A tyrosine on a helix of the target, a Rhodococcus (2Fe-2S)-binding protein, lay against both chains of the starting antibody Fv, with a pair of lysines about a turn away. All structures and binding outcomes described here were computed, and none was measured.

Target sequence: MTKVTYHLPDGTSARIDVEPGETLMNAALRNNLPGIVAECGGSCACATCHVHLPKKYSYCFTPPTDEETDLIAYLDAADDESRLSCQLVVDDSDNEIHIRVADSR

Starting antibody: VH: EVQLVESGGGLVQPGGSLRLSCAASGFTSSDLHVHWVRQAPGKGLEWVAYIWSGMSKKYYADSVKGRFTISADTSKNTAYLQMNSLRAEDTAVYYCARPFHDDEDPLPTAVDLEYWGQGTLVTVSS VL: DIQMTQSPSSLSASVGDRVTITCRASQSIWKALAWYQQKPGKAPKLLIYSADTLQSGVPSRFSGSRSGTDFTLTISSLQPEDFATYYCQQDYKIPPTFGQGTKVEIK

This is the structural model for those sequences.
Amino acid sequence: MTKVTYHLPDGTSARIDVEPGETLMNAALRNNLPGIVAECGGSCACATCHVHLPKKYSYCFTPPTDEETDLIAYLDAADDESRLSCQLVVDDSDNEIHIRVADSR
Amino acid sequence: EVQLVESGGGLVQPGGSLRLSCAASGFTSSDLHVHWVRQAPGKGLEWVAYIWSGMSKKYYADSVKGRFTISADTSKNTAYLQMNSLRAEDTAVYYCARPFHDDEDPLPTAVDLEYWGQGTLVTVSS
Amino acid sequence: DIQMTQSPSSLSASVGDRVTITCRASQSIWKALAWYQQKPGKAPKLLIYSADTLQSGVPSRFSGSRSGTDFTLTISSLQPEDFATYYCQQDYKIPPTFGQGTKVEIK
């Protein structure tokens, strides 16, 4: 069980237990976190699940695919820490991870 | 005071094995974030492997996958690189290195490899 | 893998010269690029991270810049201690990869 703290644009945070094999987007959605919207259902076809993953934690997940990288290039707030939370799948480790929910439109 | 010290280098025959150690001190966290980077004589830098002990995450360069194993003993603040099936092209100075992390900051600014050890020479020669 | 193409492979310069070293990434890496200095027999030393941010303790004559996938390390007025080999490195995607290095020599 991975514990993920989502740092929200308003400066508040939420700590969620994320199941192995679950995406960070789905965990945020089932907890009704603001700023993450699954318009494409997690198919990596849209950019509504934008988060910033600190480099410290980037090695906890698979690298972005070319498709994810292409979508990220169109995001207003994108930087080298940008990921789509629908692509961030936790494993069965007992870890604690912190991410920032992007301040998107 | 932050310090990384490599040890365990030496002369080894092709096909042989060697274990390198990277002892870390002066960091605020017991978690180990260690990269191994090597440099063949007269050549550039080549990334080799990475471990994050707190997450049990390990990564390897394609050139060493299946032959090298990275591990850590957090009680000793030490990372290890077990090198098996060594080849002449593995001859290099091996550095351990890590990024800076302030463990009290949950959202640290990414900083590349700020801390490096002195290097340990591995020579693979018949 | 992301290839980092560094140029030139070597250059000769005099103390006081402005020196420019370039590094091109094979795909977008945003600002996830670092510059390292290495002197013979020593470990590399981090100079610049995030493309343009100077590491603590590094003299202000060093600067970094980015234009798309092209990155530049500039030494505004070369000093005797700056004769070294310089490497760029991306850490946007695993595996982290280095440029081939640029050796800066005394003219």

Residues are numbered sequentially along each chain, not by an antibody convention. Each trial mutated the template, meaning the best design up to that point.

## Trial 1: CDR-H3 and CDR-L1

Heavy-chain L107A shortened a leucine lying against target H7, P54, H98, I99 and R100, while light-chain I29L changed a residue grazing target D80. Predicted binding was much weaker, and the starting design remained the template. No reliable pose emerged. Losing the leucine's broad contact was a plausible cause, though it was not tested alone.

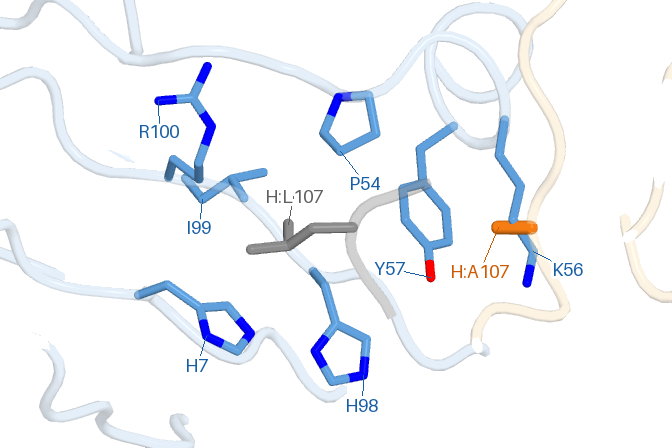
Heavy-chain L107A overlaid on the template's pose, with the old side chain gray, the new one orange and target residues, including H7, H98 and R100, blue. Only one of the repeated predictions is pictured each time, with dashes for its possible hydrogen bonds; the text goes by what most predictions agree on, which may be fewer bonds.

## Trial 2: CDR-H2 and CDR-L3

Heavy-chain W52R replaced a tryptophan touching target K56, Y57 and C60, and light-chain I94A trimmed a side chain against target Y59. The pair came out ahead in the prediction and became the template. The arginine hydrogen-bonded to the backbone of target K56 despite their like charges, the alanine still met target Y59, and heavy-chain S56 gained a hydrogen bond to target D92. These bonds may have outweighed a lost salt bridge between heavy-chain K57 and target D91.

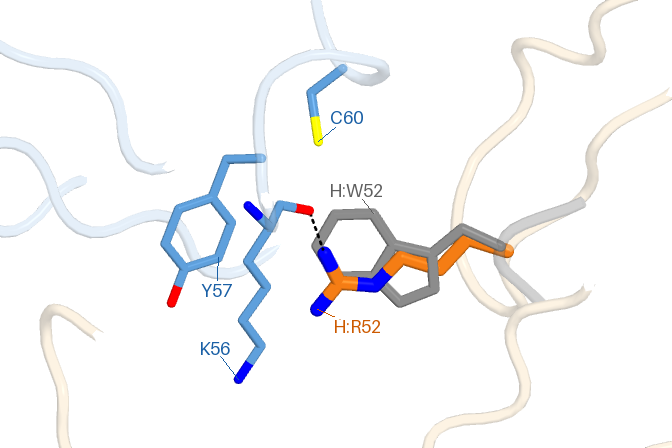
Heavy-chain W52R beside target K56, Y57 and C60.

## Trial 3: CDR-H3 and CDR-L3

Heavy-chain H101S removed a ring resting on target K56, and light-chain A94D put a charge where alanine met target Y59. Predicted binding was sharply reduced, so neither was kept. The complex could not be modelled confidently, but burying a carboxylate against an aromatic ring may have been costly.

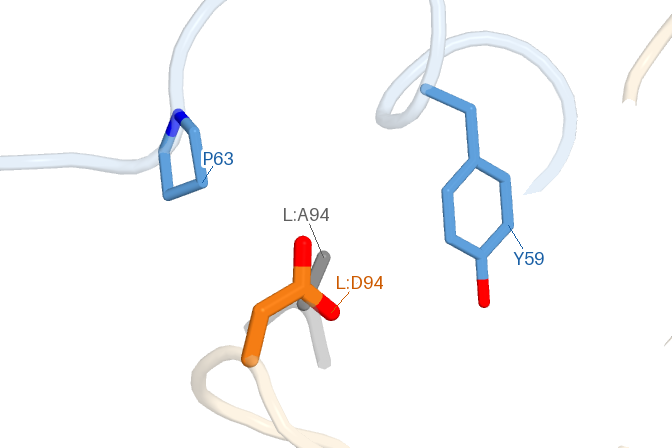
Light-chain A94D with target Y59 and P63.

## Trial 4: CDR-H2 and CDR-H3

Heavy-chain G54L enlarged a glycine skirting target S93, D94 and N95, while heavy-chain P106G removed a proline against target H7 and H98. The variant came out far behind the template in the prediction. The leucine only brushed target N95, and the new glycine made no lasting contact. Lost packing and a looser loop may have contributed.

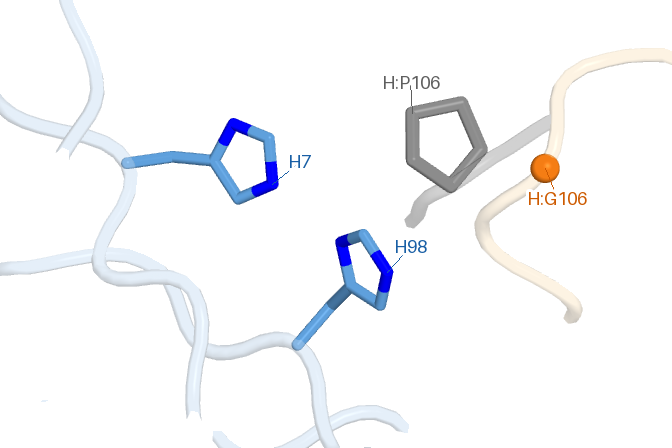
Heavy-chain P106G near target H7 and H98.

## Trial 5: CDR-H3 and CDR-L3

Heavy-chain P106I replaced the same proline, and light-chain K93Y replaced a lysine that bonded to the backbone of target P64 and paired with target D66. Together they were predicted to be very harmful and were dropped. With no dependable pose, the missing salt bridge was only a possible explanation.

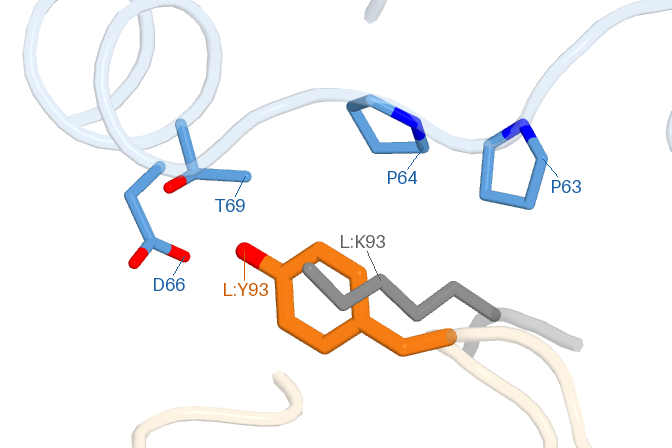
Light-chain K93Y overlaid on the template's pose near target P64 and D66.

## Trial 6: CDR-L3

Light-chain A94V alone enlarged the alanine against target Y59. Predicted binding was weaker, and alanine stayed. Valine touched the same tyrosine, so the contacts did not explain the result, although a branched side chain may have fitted less comfortably.

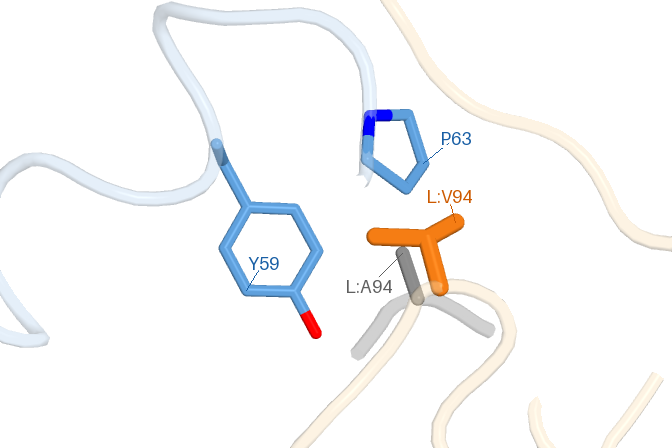
Light-chain A94V beside target Y59 and P63.

## Trial 7: CDR-H1 and CDR-H2

Heavy-chain L32I changed a residue with no stable target contact, and heavy-chain R52H replaced the arginine bonded to the backbone of target K56. This design came out behind the template in the prediction. Neither new residue held the target, and heavy-chain S56 lost its bond to target D92. Histidine probably lacked arginine's reach.

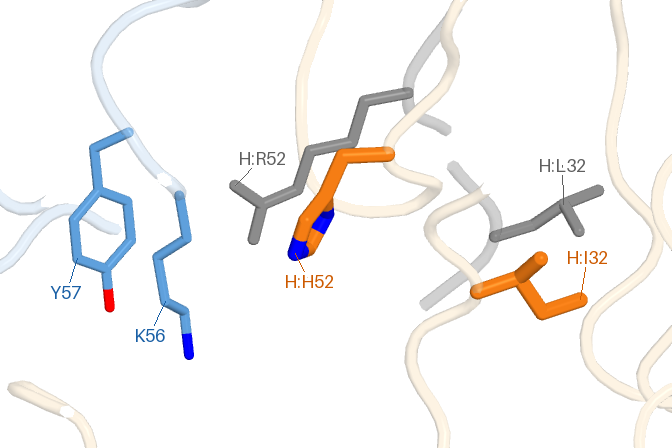
Heavy-chain R52H and L32I with target K56 and Y57.

## Trial 8: CDR-H2 and CDR-L3

Heavy-chain S56N altered a serine hydrogen-bonded to target D91, D92 and S93, while light-chain D91L removed an aspartate salt-bridged to target K55. Predicted binding was greatly reduced, and the template stood. The asparagine bonded only to target D92, and the leucine scarcely reached target K55. Either polar loss could have mattered.

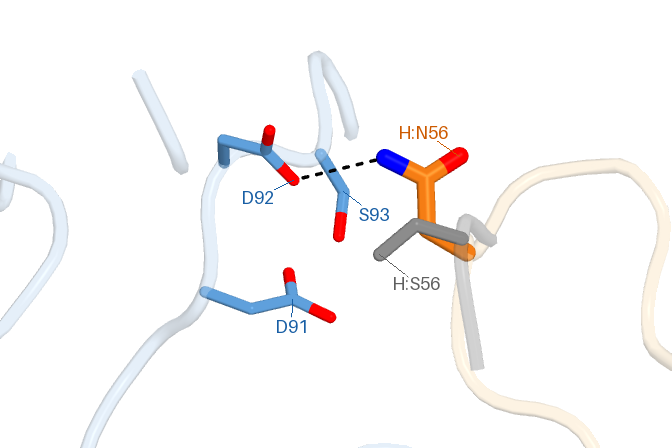
Heavy-chain S56N among target D91, D92 and S93.

## Trial 9: CDR-H2 and CDR-L3

Heavy-chain G54S changed the glycine bordering target S93 to N95, and light-chain P96L changed a proline brushing target Y59. The combination was predicted to be very harmful and was discarded. No trustworthy pose was found. Since both original residues made little contact, altered loop shapes were a reasonable suspicion.

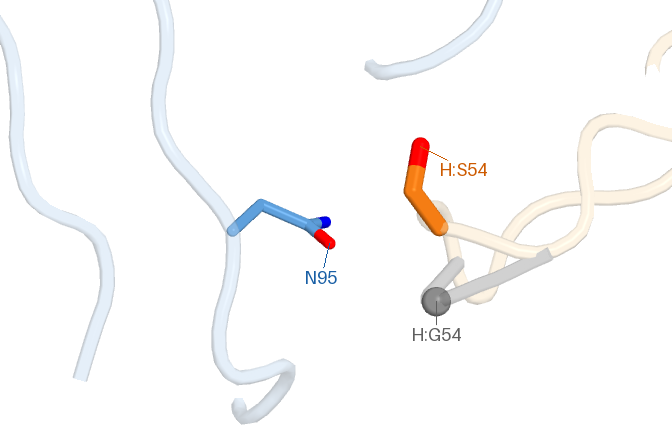
Heavy-chain G54S next to target N95.

## Trial 10: CDR-H3 and CDR-L1

Heavy-chain P108W enlarged a residue against target K56, while light-chain W30K replaced a tryptophan spread across target A73, A78, D79 and D80. Predicted binding was far weaker than the template's. The antibody could not be placed reliably; crowding at the first position or lost aromatic surface at the second might have been responsible.

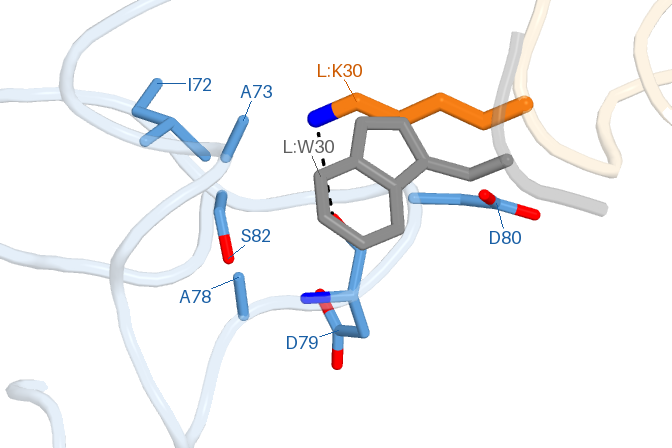
Light-chain W30K with target A73, A78, D79 and D80.

## Trial 11: CDR-H2 and CDR-L3

Heavy-chain G54K added a long side chain at the glycine near target N95, and light-chain K93V removed the lysine holding target P64 and D66. The pair came out far behind in the prediction and was set aside. Its pose was uncertain, but valine, like tyrosine earlier, could not supply a salt bridge.

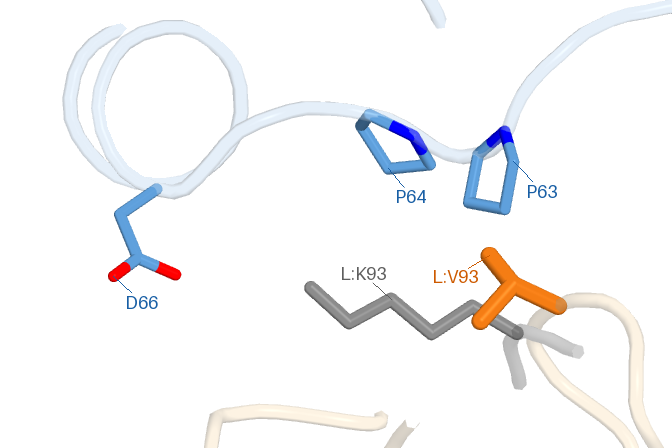
Light-chain K93V near target P63, P64 and D66.

## Trial 12: CDR-H1

Heavy-chain D31R reversed the charge of a residue lightly touching target K56. Predicted binding was reduced, so aspartate was retained. The arginine and heavy-chain G54 both bonded to the backbone of target D94, but heavy-chain R52 lost its hold on target K56. The new bonds apparently did not repay that loss.

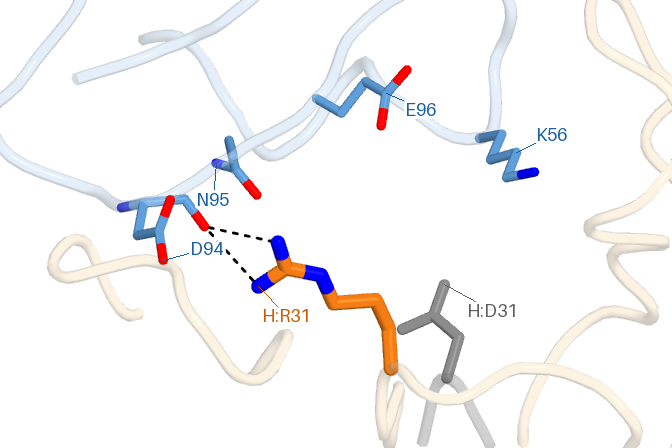
Heavy-chain D31R with target K56 and D94.

## Trial 13: CDR-H2 and CDR-L1

Heavy-chain M55F replaced a methionine against target Y59 and C60, and light-chain A32S added a hydroxyl where alanine touched target D80. Predicted binding was improved, and both mutations entered the template. The phenylalanine lay against target C60, N95 and I97, while the serine hydrogen-bonded to target K55 and D80. Fuller packing, better polar pairing or both could have helped.

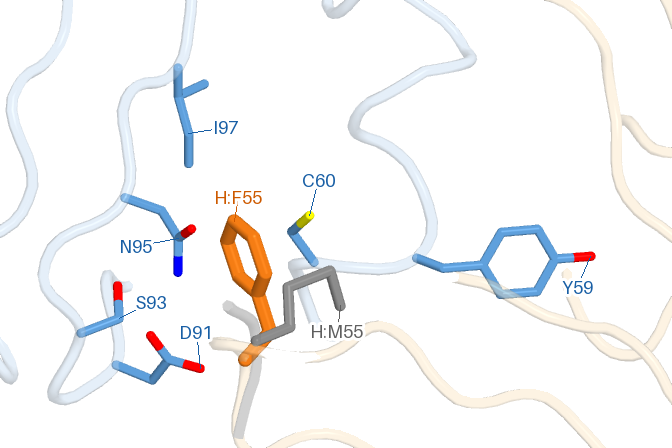
Heavy-chain M55F among target Y59, C60, N95 and I97.

## Trial 14: CDR-H2

Heavy-chain G54Q changed the glycine, whose backbone now bonded to target N95. Heavy-chain Y59H replaced a tyrosine that touched target Y59 and P63 and bonded to the backbone of target F61. Predicted binding was much weaker, and neither was adopted. Glutamine added contacts with target N95, but histidine only grazed target P63, and heavy-chain S56 lost its bonds to target D91. Those losses probably dominated.

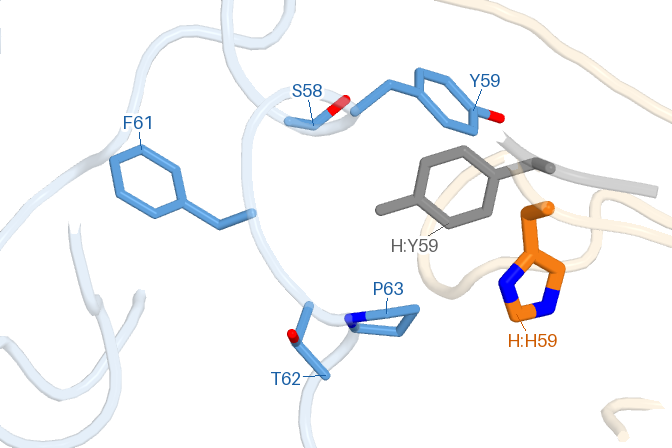
Heavy-chain Y59H beside target Y59, F61 and P63.

## Trial 15: CDR-L3

Light-chain Y92W enlarged a ring resting on target D80. It was predicted to be harmful, leaving the template as it was. Tryptophan also reached target T69, but target K55 lost its contact with heavy-chain A110 and its bond to the light-chain D91 backbone. The extra bulk may have displaced these neighbours.

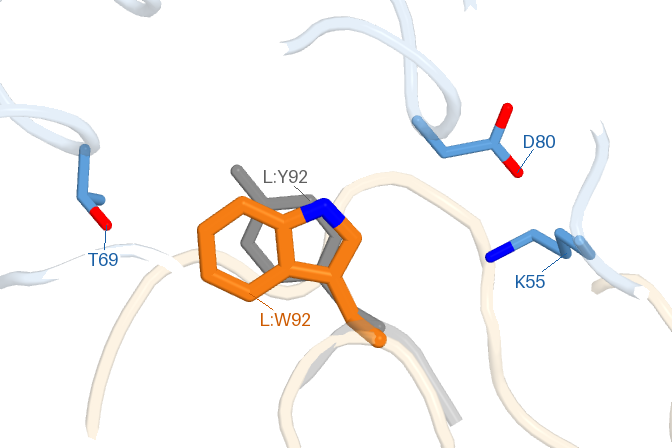
Light-chain Y92W with target K55, T69 and D80.

## Trial 16: CDR-L3

Light-chain Y92N exchanged the same ring on target D80 for a small amide. It came out behind in the prediction, and tyrosine stayed. Asparagine only skimmed target K55 and D80, suggesting it was too small to fill the space.

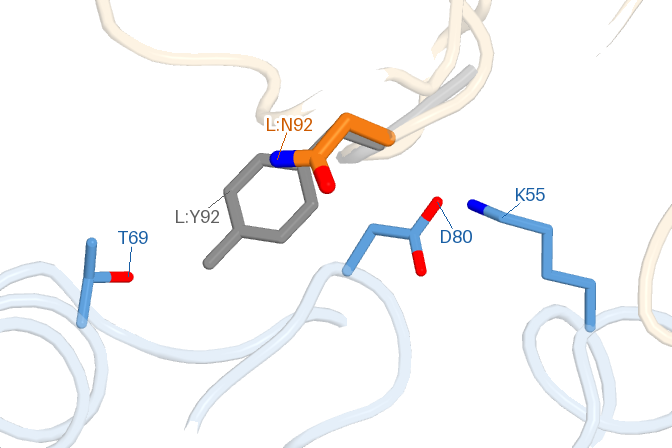
Light-chain Y92N near target K55, T69 and D80.

## Trial 17: CDR-H3

Heavy-chain P108S replaced the proline against target K56. Predicted binding was stronger, and this variant became the template. The serine hydrogen-bonded to that lysine, as did the backbones of heavy-chain D102 and D105. A small polar residue probably let the loop gather around the lysine's charged tip.

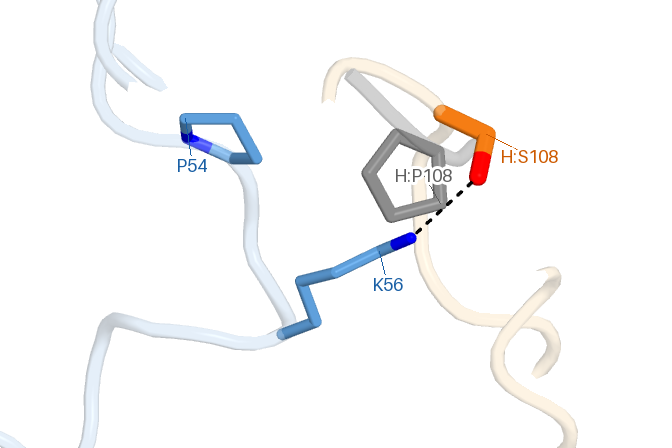
Heavy-chain P108S beside target P54 and K56.

## Trial 18: CDR-H3 and CDR-L3

Heavy-chain S108G removed the serine bonded to target K56, and light-chain Y92A removed the ring now touching target T69 and D80. Predicted binding was reduced, and neither was kept. Glycine merely brushed target P54 and K56, and alanine hardly reached target K55, so both mutations may have given up useful contact.

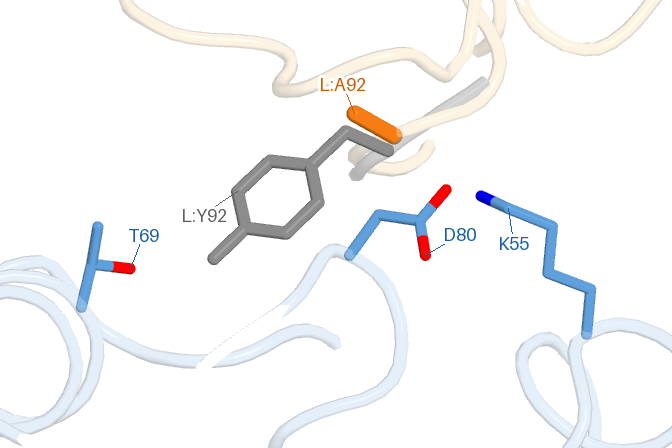
Light-chain Y92A with target K55, T69 and D80.

## What the predictions favored

The best design came from trial 17 and was far ahead of the start in the prediction. It carried heavy-chain W52R, M55F and P108S with light-chain A32S and I94A.

Final antibody: VH: EVQLVESGGGLVQPGGSLRLSCAASGFTSSDLHVHWVRQAPGKGLEWVAYIRSGFSKKYYADSVKGRFTISADTSKNTAYLQMNSLRAEDTAVYYCARPFHDDEDPLSTAVDLEYWGQGTLVTVSS VL: DIQMTQSPSSLSASVGDRVTITCRASQSIWKSLAWYQQKPGKAPKLLIYSADTLQSGVPSRFSGSRSGTDFTLTISSLQPEDFATYYCQQDYKAPPTFGQGTKVEIK

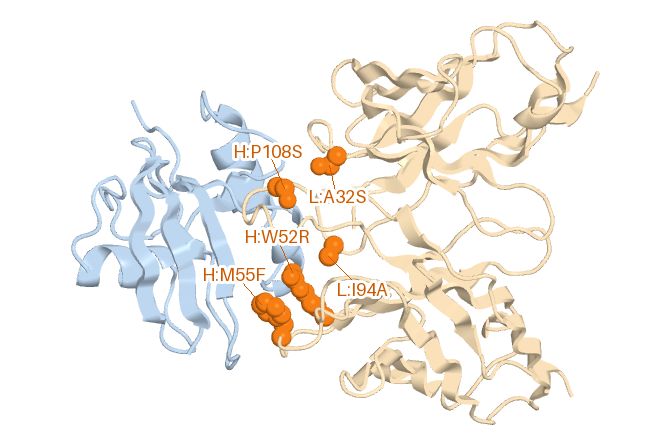
The final complex, with the target pale blue, the antibody pale orange and side chains that differ from the start as orange spheres.

The predictions favored polar partners for the target's two lysines. Target K56 was held by serine at heavy-chain 108, the only gain isolated by a single mutation, and through its backbone by the long arginine at heavy-chain 52. Target K55 was met by light-chain S32 and D91. Nearby, target Y59 rested against the rings of heavy-chain H35 and Y50, with small alanine preferred to valine at light-chain 94.

Around this center, the favored design used aromatic side chains at heavy-chain 55 and 59 and light-chain 30 and 92, where tyrosine outperformed both larger and smaller replacements. It kept nonpolar heavy-chain P106 and L107 on the target's strands, a small hydrogen-bonding residue at heavy-chain 56, and a positive charge at light-chain 93 opposite target D66.

The predictions argued against arginine at heavy-chain 31 and, more broadly, against adding contacts at the expense of those around the target's lysines. Replacing heavy-chain G54, putting a charge at light-chain 94 or removing the one at light-chain 91 also looked unfavorable, though each was tested only alongside another mutation.